# Fitting a minibinder to the helical face of a Campylobacter antitoxin

A binder at this site had to cover a helical surface where hydrophobic side chains lie among amides, hydroxyls and charges, and any polar group it buried would need a partner to replace the water it lost. The target was the putative antitoxin component of a Campylobacter toxin-antitoxin system, possibly a single domain of it, and the binder was a 92-residue miniprotein. All structures and all effects of sequence changes came from computational prediction, with nothing measured.

Target sequence: MYNKRNLQRLELISKKIDAIQQICKIGVEKALADELRDRPAIIMHLISCNEQLQKIQDSGDIDILSIFAPSDIAGFRGIRNASAHDYEGLNLAIVQSVVSDYLPSIKQNIDKFLKNKI

Starting binder: NVRAERKAPGELYTLADIEVLIKELEQVLEAAKKTGNIALTMMVAGLAEFLKELFEKVKKSGSKIKADQLGKLAGPVHDAMDKAKEKVKALQ

Structure prediction before any mutation:
Amino acid sequence: MYNKRNLQRLELISKKIDAIQQICKIGVEKALADELRDRPAIIMHLISCNEQLQKIQDSGDIDILSIFAPSDIAGFRGIRNASAHDYEGLNLAIVQSVVSDYLPSIKQNIDKFLKNKI
Amino acid sequence: NVRAERKAPGELYTLADIEVLIKELEQVLEAAKKTGNIALTMMVAGLAEFLKELFEKVKKSGSKIKADQLGKLAGPVHDAMDKAKEKVKALQ
């Protein structure tokens, strides 16, 4: 049923969320205040997650896409679009909300799905 | 003004249904912009972009995505739009 490459893409998304959570151990607000290292890394990982989601979408695997709520997909796109179109207008409060309020459940859903594929 | 009709459980959205849903998403986007809520506006814009991309891919010859598969996503997108509409109302 599931494309092996798309399972690898899910695994990469989960690992990128892990990286964000590691960076944010000092506190999400503190990490985002570091415009030199932590903020760019968090945003880069979020953009990378969106890239992997786009590749899953392009492959046509709707069943794997359905692991994500449409609002989760929309959120990743929103951050990617904001960082590309209005670099100075990127709203860090929105980034903080995504990292704090959305990523944990997204990671949990991915990890539960991957465990059931043993 | 356009209003998409929510399909019953197990009933698939046709491409025409999805086109109407996209048009309503664009109306909701304009309403969200008027609230000044940036997060809500980004959310609605992302929903519209996501569904429009899938819709255009299904229309192309040789598409990997079939219309009935897109219909499986349309219901959840419709539900997300309805939640956004409630938030717009609460802010107006």

In the starting model, the binder's second helix ran past target Gln57, Ala74 and Arg77, while its third lay against target Ile62 and Pro70. This design was the first running best, and each variant was built on the running best of the moment.

## 1. Positions 46 and 77

The first variant changed glycine 46 to phenylalanine and valine 77 to isoleucine. Gly46 had grazed target Ala74 and Arg77, and Val77 had rested on target Pro70. Of the two designs, the running best was by far the better predicted binder. Phe46 covered target Ala74, Arg77 and Gly78, but Ile77 hardly reached the proline, and binder Ala39, Met43 and Glu53 lost contacts. Added bulk at either position may have pushed the surfaces apart.

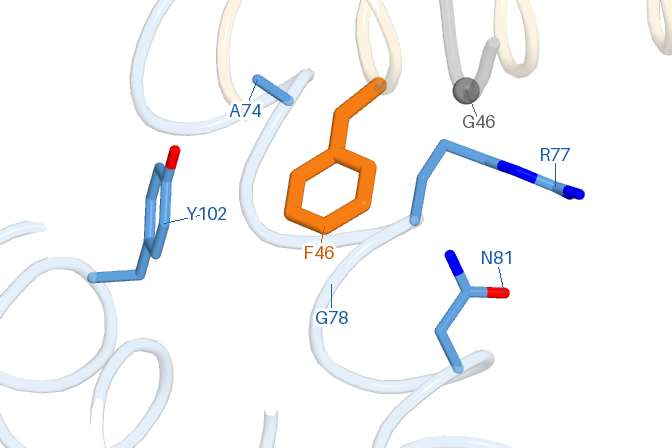
Glycine 46 to phenylalanine near target Ala74, Arg77 and Gly78, with the old residue gray, the new one orange and target residues blue. Here and below, any dashes link polar atoms that lie close in one sampled model; the text goes by what most predictions agree on, which may be fewer bonds.

## 2. Positions 57 and 73

Lysine 57, which lay against target Asp58, was changed to glutamate, and leucine 73, against target Ile62, to methionine. The variant was predicted to bind about as strongly as the running best. Glu57 found no steady partner, and Met73 packed against target Pro70. New hydrogen bonds from binder Lys66 and Gln69 to the target backbone may have offset the losses, which included binder Glu49's salt bridge to target Arg77.

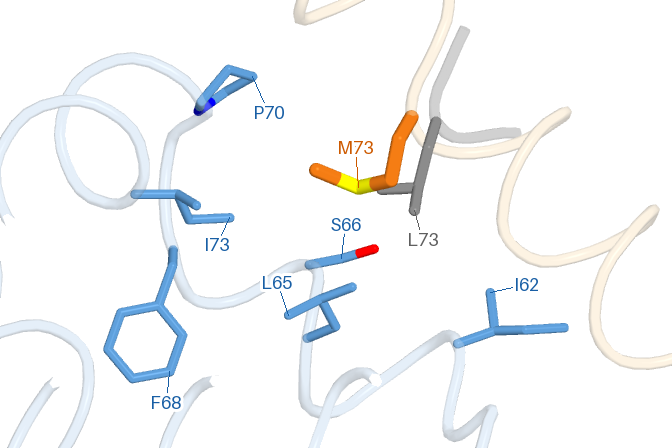
Leucine 73 to methionine, with target Ile62, Leu65, Ser66 and Pro70.

## 3. Positions 54 and 77

Leucine 54 was changed to threonine and valine 77 to serine; they had packed against target Gln57 and Pro70, respectively. Set against the running best, the variant's computed binding was far inferior. Thr54 hydrogen-bonded to the glutamine, Ser77 scarcely met the proline, and the contacts of binder Met42 and Met43 shifted. The hydrogen bond probably could not repay the hydrophobic surface lost across the two positions.

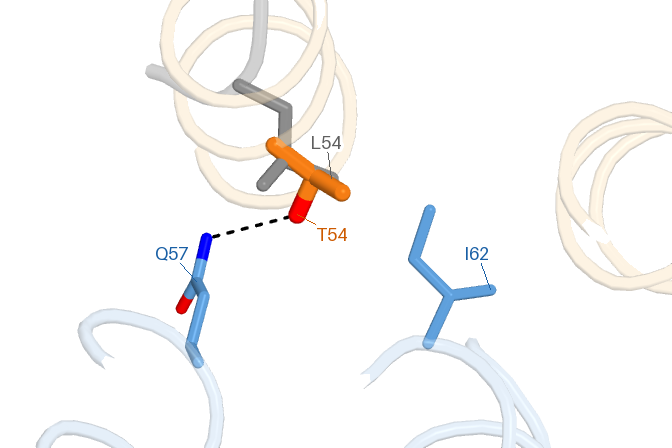
Leucine 54 to threonine, with target Gln57 and Ile62.

## 4. Position 64

Lysine 64, which only brushed target Ser59, was changed to arginine. Neither this variant nor the running best emerged as the better predicted binder. Arg64 brushed the same serine, and keeping the charge at so peripheral a position presumably altered little.

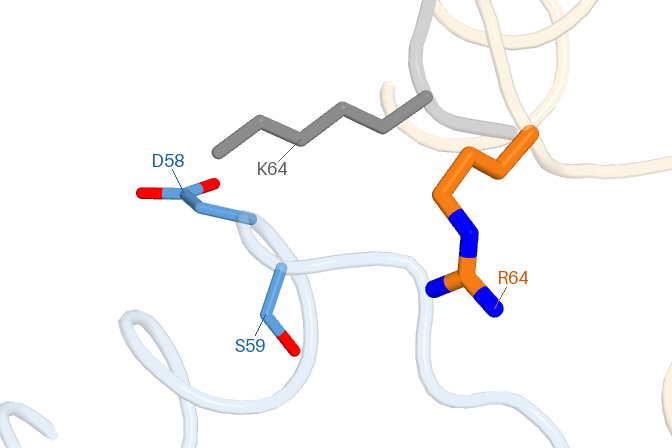
Lysine 64 to arginine, with target Asp58 and Ser59.

## 5. Positions 53 and 76

This variant changed glutamate 53 to asparagine and proline 76 to aspartate. Glu53 had hydrogen-bonded to target Gln54 and Gln57 and paired with target Arg77, while Pro76 had touched target Pro70. The variant was expected to bind much less strongly than the running best. It could not be placed reliably on the target, so no contacts could show whether the lost salt bridge, the new carboxylate or both were responsible.

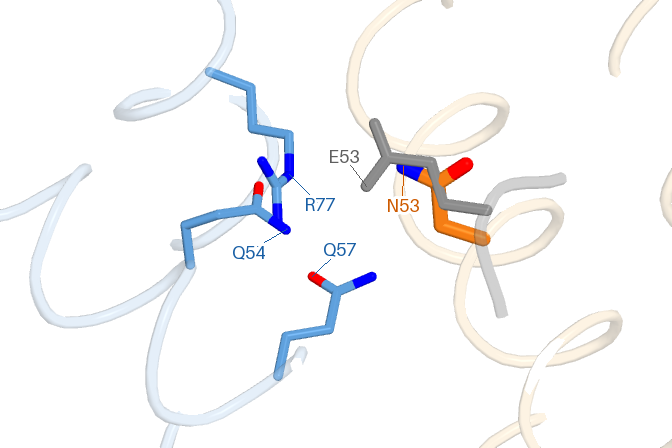
Glutamate 53 to asparagine, with target Gln54, Gln57 and Arg77.

## 6. Positions 43 and 47

Methionine 43, on target Ser71, and leucine 47, on target Pro70 and Ala74, were each changed to phenylalanine. Predicted binding fell far below that of the running best, and no dependable arrangement of the complex emerged. Two rigid rings a helical turn apart may have been too bulky against such small target residues.

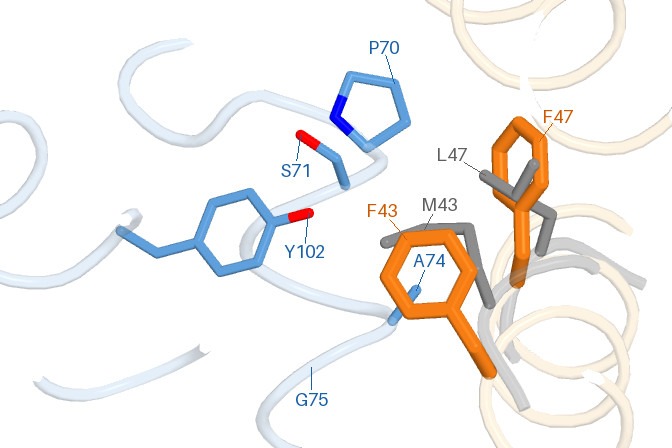
Methionine 43 and leucine 47 to phenylalanine, with target Pro70, Ser71 and Ala74.

## 7. Positions 47 and 60

Leucine 47, on target Pro70 and Ala74, was changed to isoleucine, and lysine 60, which had no steady target contact, to arginine. Of the two designs, the variant was the better predicted binder, and it became the running best. Ile47 kept only the proline contact, Arg60 still had no partner, and binder Leu54 gained target Ile62 while binder Ala39 lost target Ile94. These contacts did not explain the gain.

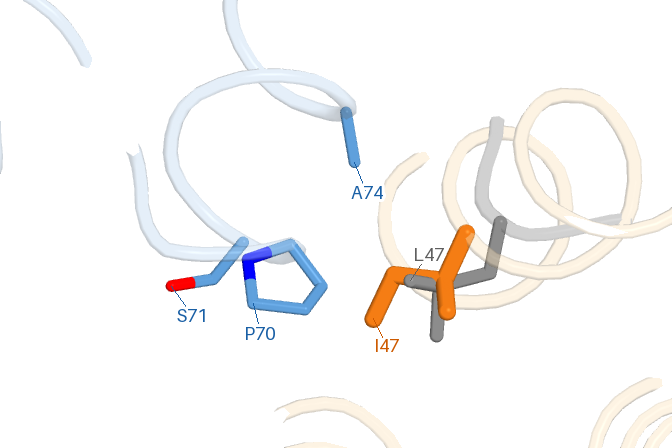
Leucine 47 to isoleucine, with target Pro70, Ser71 and Ala74.

## 8. Position 46

Glycine 46, still only grazing target Ala74 and Arg77, was changed to glutamate. The variant was computed to bind more strongly than the running best and replaced it. Glu46 lay across target Ala74, Arg77 and Gly78, formed a salt bridge with the arginine and hydrogen-bonded to target Asn81. Binder Ile47 also reached target Ala74. Unlike a phenyl ring, glutamate could probably fill this gap flexibly while satisfying its polar rim, and it also favors a helix more than glycine does.

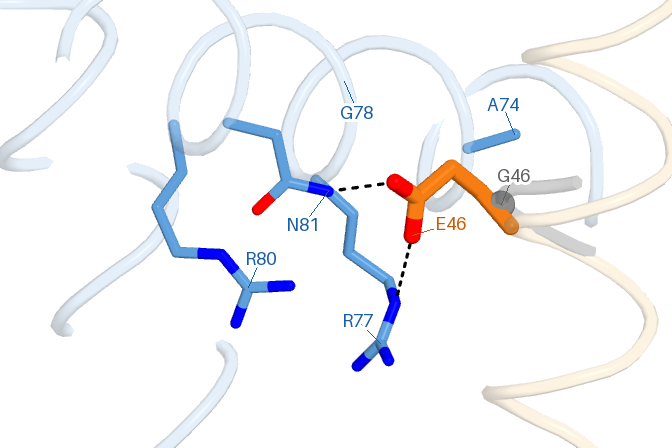
Glycine 46 to glutamate, with target Ala74, Arg77, Gly78 and Asn81.

## 9. Positions 53 and 54

Glutamate 53 was changed to leucine and leucine 54 to isoleucine. Glu53 had bonded to target Gln57 and Arg77, and Leu54 had packed against target Gln57 and Leu65. Compared with the running best, modelled binding was inferior. Leu53 made only glancing contacts, Ile54 no longer reached target Leu65, and binder Ile47 and Phe50 each lost some packing. Either the missing polar bonds or the altered branching at 54 could have loosened the fit.

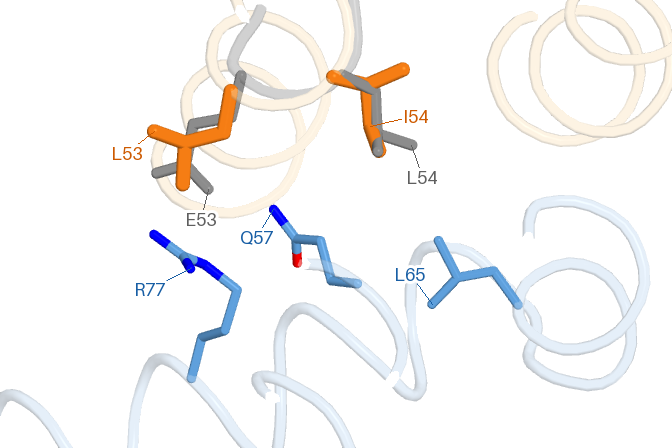
Glutamate 53 to leucine and leucine 54 to isoleucine, with target Gln57, Leu65 and Arg77.

## 10. Positions 38 and 47

Isoleucine 38, on target Leu90, and isoleucine 47, on target Pro70 and Ala74, were each changed to valine. The prediction favored neither the variant nor the running best. Val38 merely skimmed target Asn91 and Ile94, and Val47 retained the proline alone. The trimmed contacts apparently contributed little.

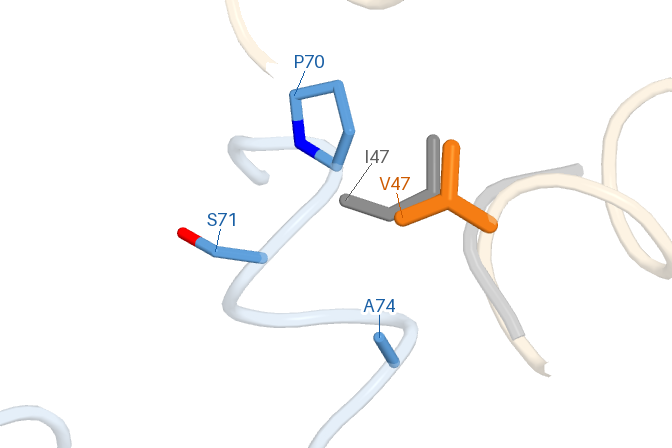
Isoleucine 47 to valine, with target Pro70, Ser71 and Ala74.

## 11. Positions 50 and 77

Phenylalanine 50 was changed to tyrosine and valine 77 to tryptophan. Phe50 had nestled among target Gln57, Leu65, Ile73 and Arg77, and Val77 had sat on target Pro70. The variant was predicted to bind less strongly than the running best. Tyr50 lost the leucine contact, Trp77 stayed on the proline, and binder Ile47 left target Ala74. A hydroxyl may have suited the hydrophobic hollow poorly, or the indole may have crowded the interface.

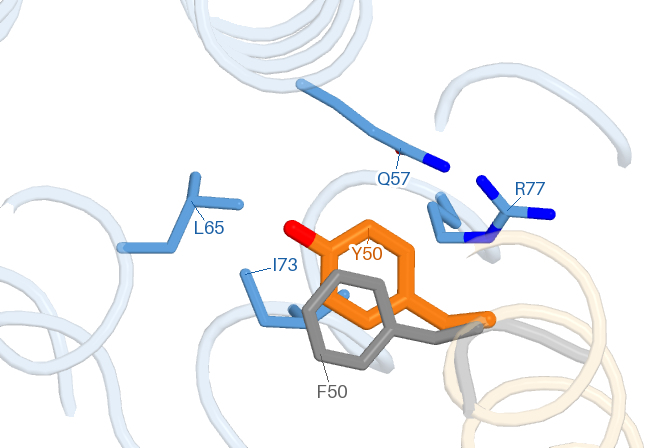
Phenylalanine 50 to tyrosine, with target Gln57, Leu65, Ile73 and Arg77.

## 12. Positions 47 and 57

Isoleucine 47, on target Pro70 and Ala74, was changed to leucine, and lysine 57, hydrogen-bonded to the backbone of target Gln57 and Asp58, to isoleucine. Computed binding was essentially indistinguishable from the running best's. Leu47 kept the same partners, and Ile57 packed against target Gln57 as binder Leu54 let go of it. As in variant 2, the lysine seemed dispensable.

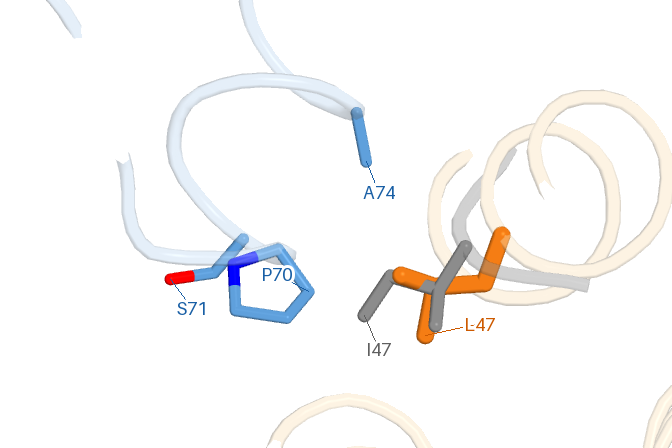
Isoleucine 47 to leucine, with target Pro70, Ser71 and Ala74.

## 13. Position 53

Glutamate 53, bonded to target Gln57 and Arg77, was changed to asparagine, this time alone. Neither design was clearly the better predicted binder, so the running best stayed, even though Asn53 hardly reached either partner. This cast suspicion on Asp76 in variant 5, but the backgrounds differed: binder Glu46 now also paired with target Arg77 and may have cushioned the loss.

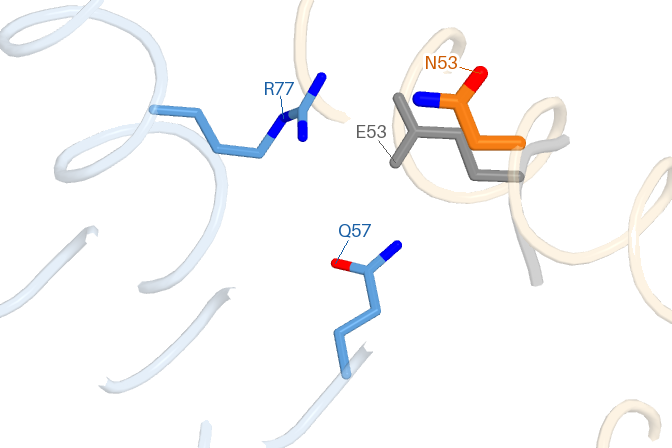
Glutamate 53 to asparagine, with target Gln57 and Arg77.

## 14. Positions 46 and 66

Glutamate 46 was changed back to glycine, and lysine 66 to leucine. Glu46 had engaged target Ala74, Arg77, Gly78 and Asn81, and Lys66 had lain on target Ile62. The variant was expected to bind less strongly than the running best. Leu66 kept the isoleucine contact, whereas Gly46 gave up the polar bonds and nearly all the packing. Because variant 8 had isolated the glutamate's benefit, its removal was the likelier cause.

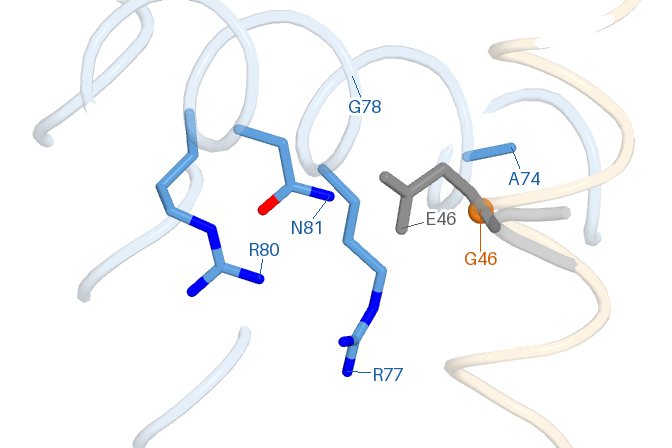
Glutamate 46 to glycine, with target Ala74, Arg77, Gly78 and Asn81.

## 15. Position 73

Leucine 73, which packed against target Ile62, Leu65 and Ser66, was changed to glutamate. Set against the running best, predicted binding was far inferior. Glu73 retained only the serine contact, and binder Leu54 lost target Gln57. An unpaired carboxylate beside a hydrophobic patch was probably costly, consistent with uncharged methionine being tolerated in variant 2.

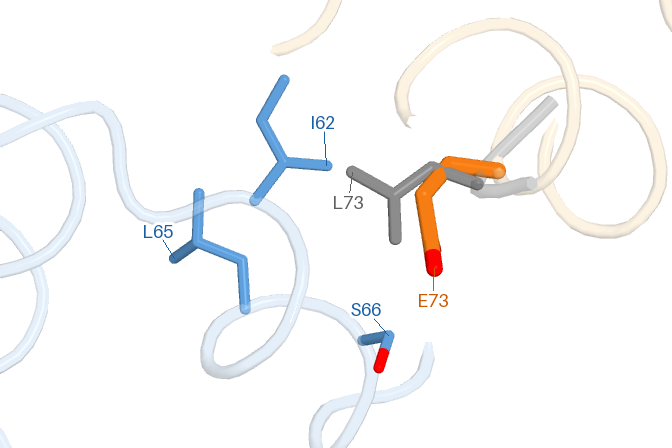
Leucine 73 to glutamate, with target Ile62, Leu65 and Ser66.

## 16. Positions 46 and 80

Glutamate 46, with its bonds to target Arg77 and Asn81, was changed to asparagine, and alanine 80, which just reached target Pro70, to aspartate. The variant and the running best came out about level as predicted binders. Asn46 lacked the salt bridge but hydrogen-bonded to target Asn81 and the backbone of target Ala74, while Asp80 bonded to target Ser71. Either a neutral polar residue sufficed at 46, or the aspartate made up the difference.

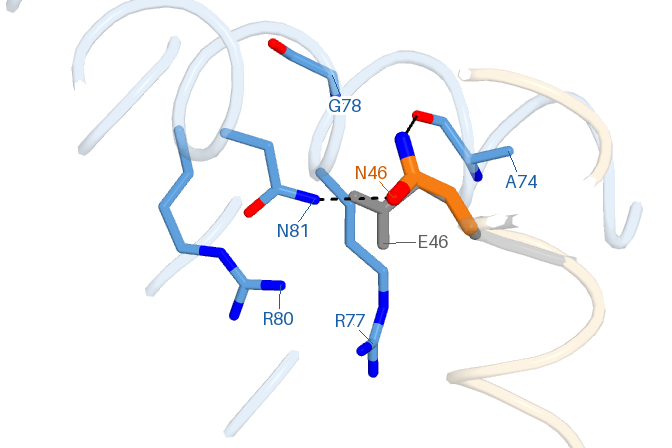
Glutamate 46 to asparagine, with target Ala74, Arg77 and Asn81.

## 17. Positions 47 and 76

Isoleucine 47, on target Pro70 and Ala74, was changed to leucine, and proline 76, also on target Pro70, to arginine. The variant was computed to bind more strongly than the running best and took its place. Leu47 kept both contacts, and Arg76 stayed on the proline while hydrogen-bonding to the backbone of target Ser66 and Phe68. Binder Gln69 gained a hydrogen bond to target Asp63, though binder Leu73 lost target Ile62 and Ser66. A guanidinium group suits exposed carbonyls, and removing proline may have steadied the helix, but the arginine was never tested alone.

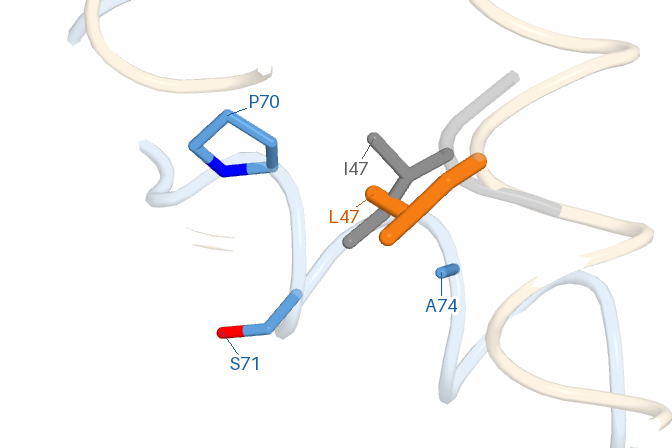
Isoleucine 47 to leucine, with target Pro70, Ser71 and Ala74.

## What the target wanted

Variant 17 was the best overall, with a confidently modelled interface and far better predicted binding than the start. It carried forward Glu46, Arg60 and Arg76, while position 47 had returned to leucine.

Final binder: NVRAERKAPGELYTLADIEVLIKELEQVLEAAKKTGNIALTMMVAELAEFLKELFEKVKRSGSKIKADQLGKLAGRVHDAMDKAKEKVKALQ

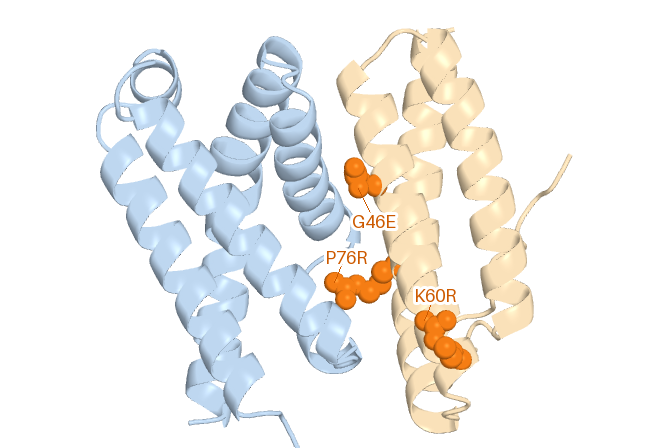
The final complex, with the target pale blue, the binder pale orange and side chains that differ from the start as orange spheres.

The predictions favored a hydrophobic center with polar groups matched to its rim. Binder Phe50 and Leu54 packed around target Gln57 and Leu65, while Met43, an aliphatic residue at 47 and Val77 covered the stretch from target Pro70 to Ala74. Binder position 46 favored a polar side chain reaching target Asn81, with glutamate, which also paired with target Arg77, the best supported. Arginine at binder 76, bonding to the target backbone, looked favorable on less direct evidence. Binder Lys57 and, with Glu46 present, Glu53 appeared replaceable.

The clearest things to avoid were glutamate at binder 73 and glycine at 46. The predictions also disfavored variants with new aromatic rings at binder 43, 46, 47 or 77, tyrosine at 50, threonine or isoleucine at 54, serine or isoleucine at 77, or aspartate at 76, although each of these came with a second change that may have been responsible.